Side-chain replacements in a minibinder against YaaA

The target was YaaA, an S4 domain-containing protein from Bacillota.

Target sequence, possibly one domain of the protein: MHEPEKIHIETDYILLGQFIKLLNVLDSGGMVKAFLQDRGVLVNSEPEHRRGRKLYPGDVIKMEDIGTYVVTRD

Starting design, a 90-residue minibinder: SEQTRELWKALRLLRKRVKDDDDRYHIARAFSQYFVGADPKKLKKSLKRLRKRMKKVDKKAAEVFEILEKALERGDDKAAVFKELVRVLQ

Computed backbone of the complex, before any changes:
């Protein structure tokens, strides 16, 4: 099993929409909305469609056909 | 994949037994961290805390976390572990 990519944040949490933009894997904000609507994101193995979902250290994010990430701090 | 399917099945079966939203969040996160191999030291602490919490909630839920604690320490095959969790919860 491949180890997930660690994404460091400096704050207590980051919003899912901000997280996706940080990854810079989608060309536009419109693609971010479309990706989320198409159930392309799992947070802790559950579908998430909202850009406003808070992601805390330890949360696991799977982006369909892109990769798997874990939020870290420090 | 079959491994992901067994993970989701175990989570679904656990949600039938565990109704508290905070408990459900921590369970799903711990399962996901275990599945992807993330942060084993913090995961070990989380699994222990969840096992103790689940003893107050549901005996089979507590057994699930006991199994995960041992599997993490031994480095067990993850696919086999999730299949065992499903069997315990059915």
């Amino acid at each position: 099993m491949h180890e997930p990519e660690k994404i460091h944040i400096e704050t207590d949490y980051i919003l899912l929409g901000q997280f996706i933009k940080l990854l810079n894997v989608l060309d536009s904000g419109g693609m971010v909305k479309a990706f989320l609507q198409d159930r392309g994101v799992l947070v802790n193995s559950e579908p998430e469609h909202r850009r406003g979902r808070k992601l805390y250290p330890g949360d696991v994010i799977k982006m369909e056909d892109i990769g798997t990430y874990v939020v870290t701090r420090d | 994949s079959e491994q992901t399917r067994e993970l989701w099945k175990a989570l679904r079966l656990l949600r039938k037994r565990v109704k508290d939203d905070d408990d459900r969040y921590h369970i799903a996160r711990a399962f996901s961290q275990y599945f992807v191999g993330a942060d084993p030291k913090k995961l070990k602490k989380s699994l222990k805390r969840l096992r103790k919490r689940m003893k107050k909630v549901d005996k089979k839920a507590a057994e699930v976390f006991e199994i995960l604690e041992k599997a993490l320490e031994r480095g067990d095959d993850k696919a086999a572990v999730f299949k065992e969790l499903v069997r315990v919860l059915q």

The site on the target combined strand residues, including L42, E46, G58, D59, V60 and K62, with loop residues such as P4, N44, S45 and P57. The binder faced it with its first two helices, and each trial altered the best design so far. All structures and effects came from a model that predicts complexes and rates their interfaces, and none was confirmed by experiment.

1. R29→F replaced an arginine in the binder's second helix that lay against target N44, G58 and D59, hydrogen-bonded to the P57 backbone and formed a salt bridge with D59. The predicted effect was negative. The model could not place the variant reliably, perhaps because a phenyl ring supplies neither charge nor hydrogen bonds.

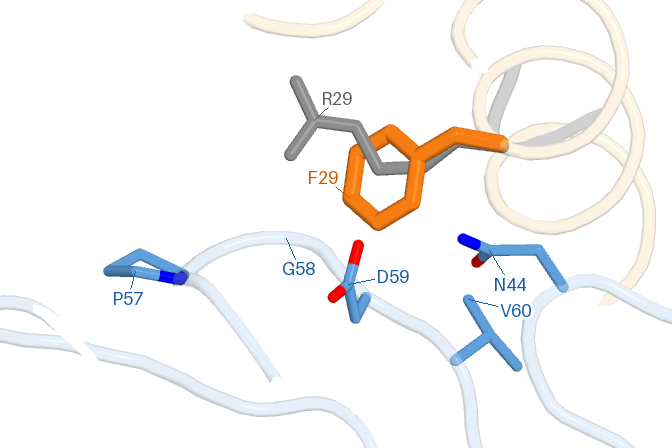
R29→F overlaid on the earlier pose, with the old side chain gray, the new one orange and target residues, including P57 and D59, blue. Each close-up shows one of several predicted models, with close polar atoms joined by dashes; the text follows the consensus of the predictions, so the two can differ.

2. Y25→E, one helical turn away, removed a tyrosine that rested on target D59 and hydrogen-bonded to it. By the model, the variant was less likely to bind, and its position was uncertain. Glutamate would probably repel the aspartate.

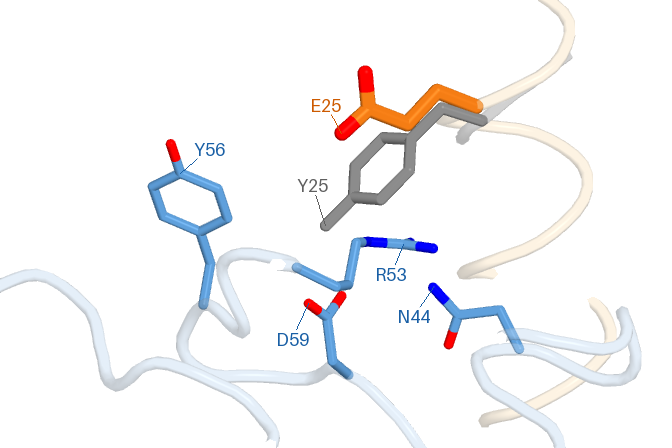
Y25→E on the earlier pose, near target R53, Y56 and D59.

3. R29→L put leucine in place of the arginine that engaged target D59 and the P57 backbone. Binding was predicted to be less likely, and no dependable complex emerged. An aliphatic side chain apparently substituted for those polar contacts no more successfully than an aromatic one.

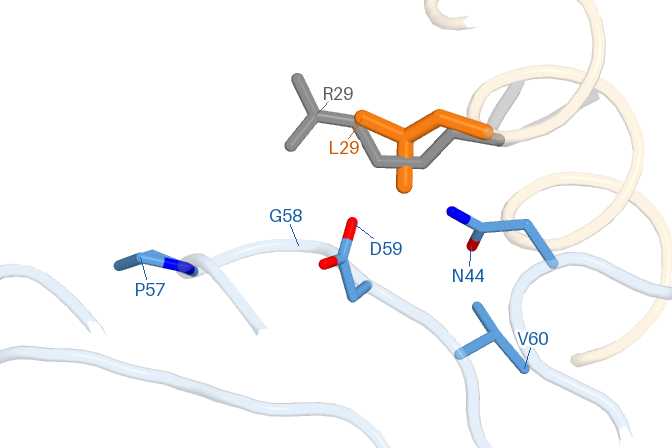
R29→L on the earlier pose, beside target N44, P57 and D59.

4. Q33→S shortened a second-helix residue that hydrogen-bonded to the backbone of target G58. The computed effect was negative, with no reliable placement. Serine is also polar, but it may have been too short to reach.

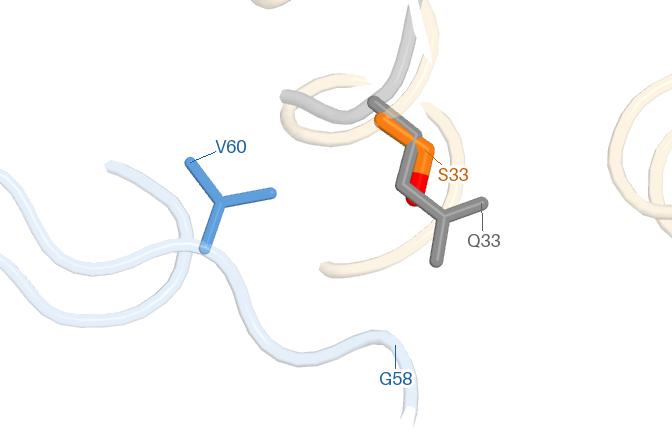
Q33→S on the earlier pose, with target G58 and V60.

5. W8→Y changed a first-helix tryptophan that touched target L42 and hydrogen-bonded to the S45 backbone. The predicted effect was positive, and the replacement was carried forward. Tyrosine lay against S45 and kept neither earlier contact. The smaller ring may have fitted more easily, but the contacts alone did not explain the gain.

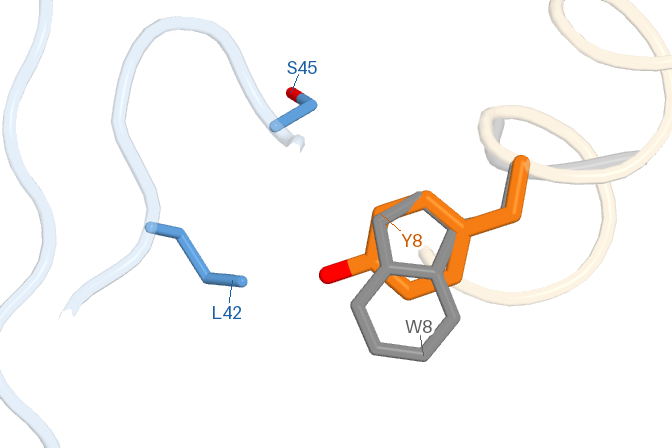
W8→Y beside target L42 and S45.

6. R29→K/S32→A altered both the arginine paired with target D59 and a nearby serine. That serine touched target N44 and V60 and hydrogen-bonded to the N44 and S45 backbones and the S45 side chain. By the model, the variant was far less likely to bind, and its arrangement was unresolved. Lysine keeps the charge without arginine's branched hydrogen-bonding group, and alanine lacks a hydroxyl, so either could have been responsible.

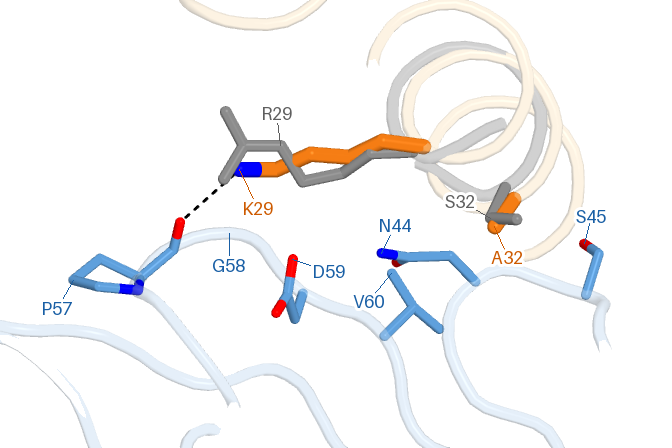
R29→K/S32→A with target N44, S45, D59 and V60.

7. T4→F enlarged a first-helix residue that had no consistent contact with the target. The predicted effect was negative. Phenylalanine reached target L42 and S45, while binder Y8 lost its contact with S45. The two rings, one turn apart, may have competed for the same surface.

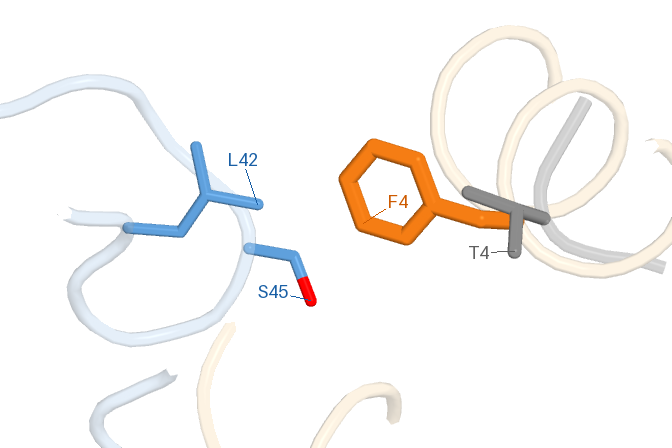
T4→F near target L42 and S45.

8. S32→E replaced the serine hydrogen-bonded to target N44 and S45. The computed effect was strongly negative, and the model found no convincing complex. A longer, charged side chain probably could not fit so close to the target backbone.

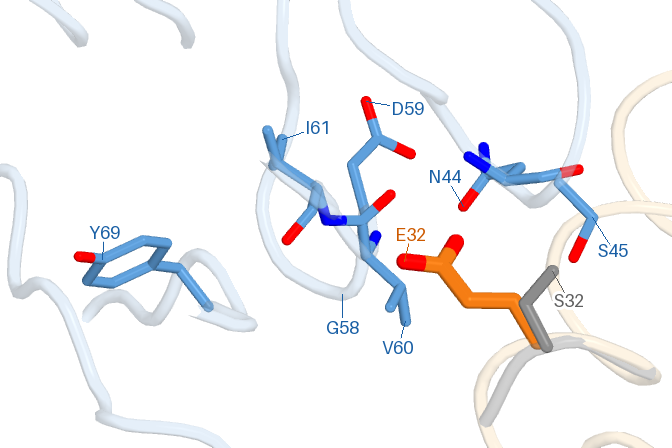
S32→E on the earlier pose, among target N44, S45, D59 and V60.

9. Y25→P/Q33→L exchanged the binder's hydrogen-bond partners for target D59 and G58, respectively. Binding was predicted to be much less likely, with no trustworthy pose. Neither new side chain can form those bonds, and proline may also have distorted the helix, but their effects could not be separated.

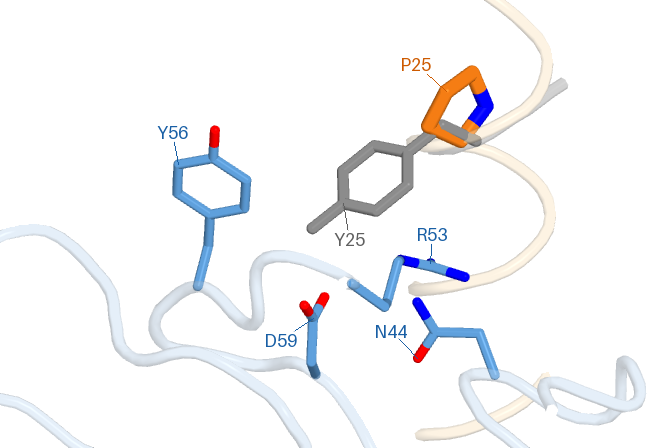
Y25→P on the earlier pose, near target Y56 and D59.

10. Y25→F removed only the hydroxyl from the tyrosine bonded to target D59. The predicted effect was strongly negative, leaving the binder's placement uncertain. Because the ring remained, the result suggested that the hydrogen bond mattered and packing alone was insufficient.

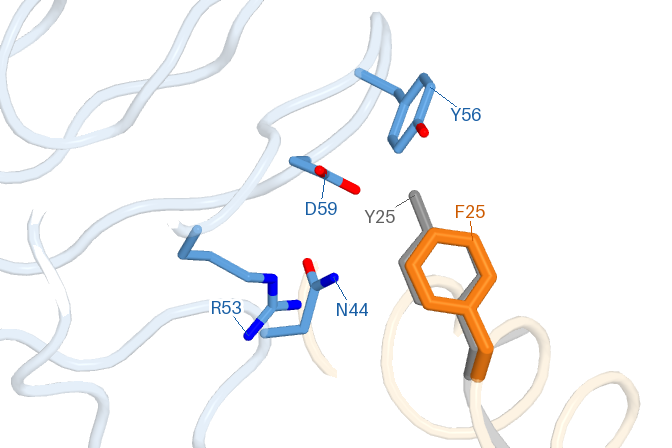
Y25→F on the earlier pose, with target N44, Y56 and D59.

11. F35→E put an acid in place of a second-helix phenylalanine that only grazed target M1. The variant was more likely to bind, by the model, and became the best design so far. Glutamate formed a salt bridge with target K62, probably a better use of this position than a marginal nonpolar contact.

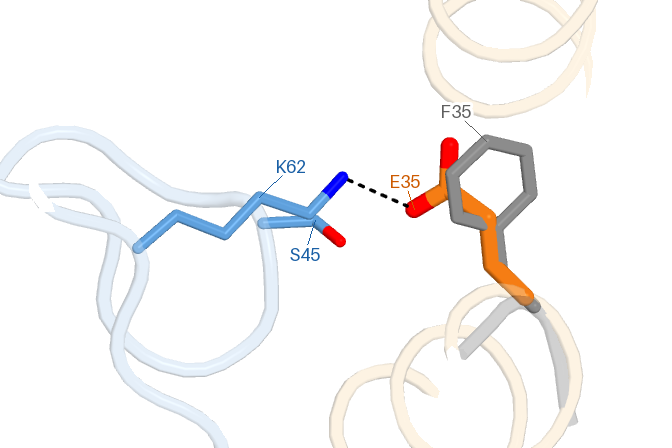
F35→E with target S45 and K62.

12. V36→L lengthened a second-helix valine nestled against target P4, V60 and T68. The computed effect was strongly negative. Leucine touched the same residues, so the contacts offered no explanation. The patch may have suited valine's compact shape more closely.

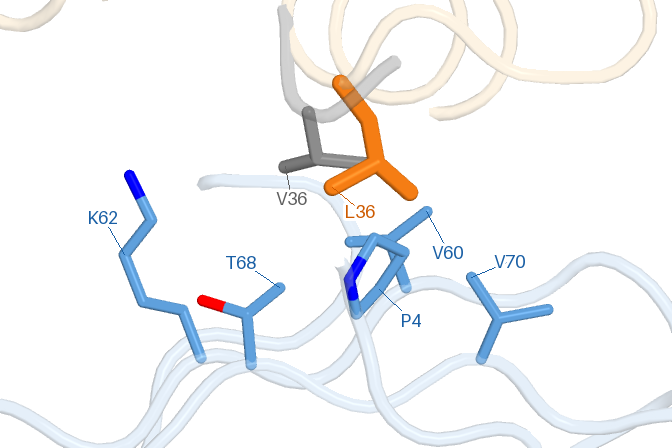
V36→L among target P4, V60 and T68.

13. R29→E reversed the charge of the residue salt-bridged to target D59. The model judged binding far less likely and settled on no clear arrangement. Repulsion from D59 plausibly compounded the loss of arginine's contacts.

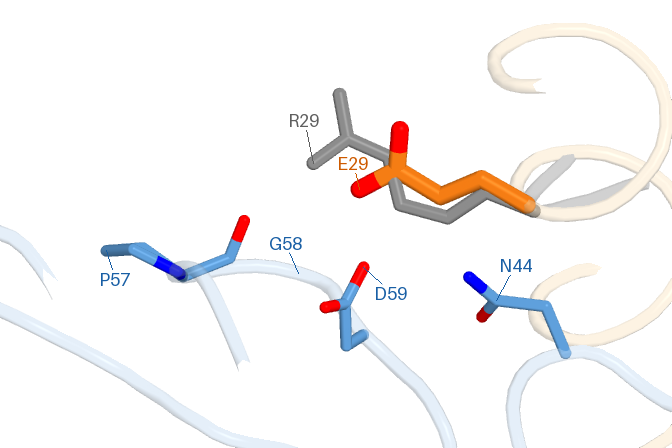
R29→E on the earlier pose, beside target P57, G58 and D59.

14. T4→F/Y8→R changed a threonine that now brushed target K62 and the tyrosine resting on target S45. The predicted effect was positive, and both replacements were kept. F4 lay against target L42 and S45, while R8 touched S45 and hydrogen-bonded to its backbone. Flexible arginine may have accommodated the ring where tyrosine had not in trial 7. However, R8 was never tried alone and binder E35 had since been added, so neither replacement could take sole credit.

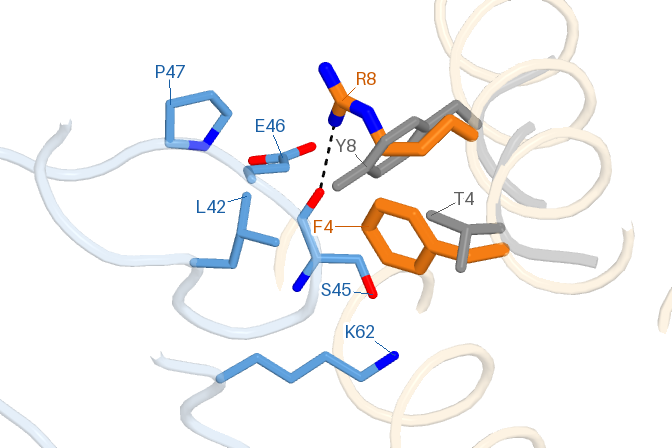
T4→F/Y8→R near target L42, S45 and P47.

15. S32→N placed an amide where serine met target N44, S45 and V60. By the model, the variant was much less likely to bind. Asparagine kept most contacts but lost the bond to the S45 backbone, and the salt bridge between binder R15 and target E46 also disappeared. The extra bulk may have shifted the binder.

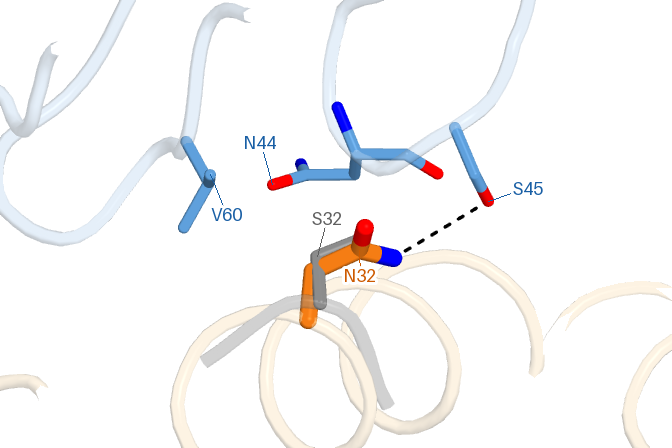
S32→N with target N44, S45 and V60.

16. F4→M swapped the ring lying on target L42 and S45 for a flexible nonpolar chain. The predicted effect was about neutral, and F4 stayed. Methionine touched only S45, suggesting that the L42 contact was dispensable.

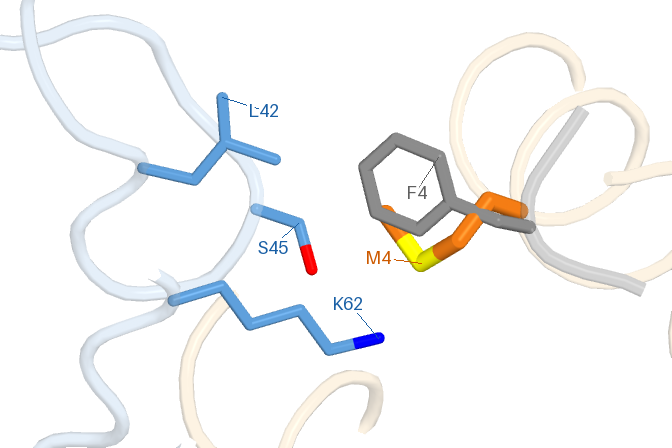
F4→M near target L42, S45 and K62.

17. S32→Y introduced a large ring at the serine bonded to target N44 and S45. The computed effect was strongly negative, without a credible pose. Tyrosine retains a hydroxyl but holds it much farther out, and its ring probably crowded the target loop.

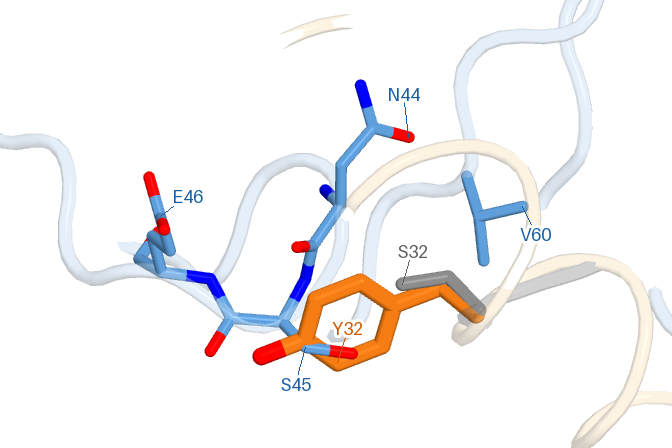
S32→Y on the earlier pose, beside target N44, S45 and V60.

18. F4→Y/E35→K added a hydroxyl to the ring on target L42 and S45 and reversed the charge paired with target K62. Binding was predicted to be less likely. Y4 touched L42, S45 and K62, and binder R8 gained contact with target P47, but K35 had no steady partner. The lost salt bridge may have outweighed the added packing, although neither replacement was tested alone.

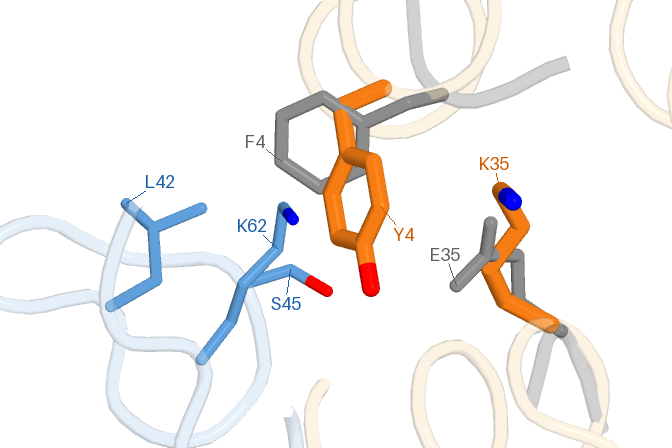
F4→Y/E35→K with target L42, S45 and K62.

The best design overall came from trial 14 and differed from the start by T4→F/W8→R/F35→E. By the model, it was far more likely to bind than the starting design, and its interface was predicted with confidence.

Final sequence: SEQFRELRKALRLLRKRVKDDDDRYHIARAFSQYEVGADPKKLKKSLKRLRKRMKKVDKKAAEVFEILEKALERGDDKAAVFKELVRVLQ

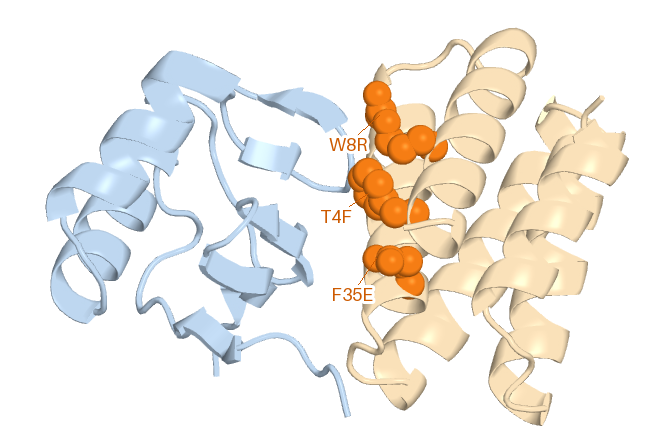
The final complex, with the target pale blue, the binder pale orange and side chains that differ from the start as orange spheres.

Against this target, the predictions favored a closely fitted polar core on the binder's second helix. It comprised tyrosine at 25 and arginine at 29 for target D59, a small serine at 32 for the N44–S45 loop, and glutamine at 33 to reach the G58 backbone. Beside this core, they favored glutamate at 35 opposite target K62 and a compact valine at 36 against target P4, V60 and T68.

The first helix appeared more tolerant. With arginine at 8 bonded to the backbone of target S45, phenylalanine and methionine served about equally at 4. Binder R15 paired with target E46, though it was never varied. The predictions argued against acidic or nonpolar side chains at 25 and 29, added bulk at 32 or 36 and a shorter reach at 33. More tentatively, they also disfavored a positive charge at 35 and aromatic rings at both 4 and 8.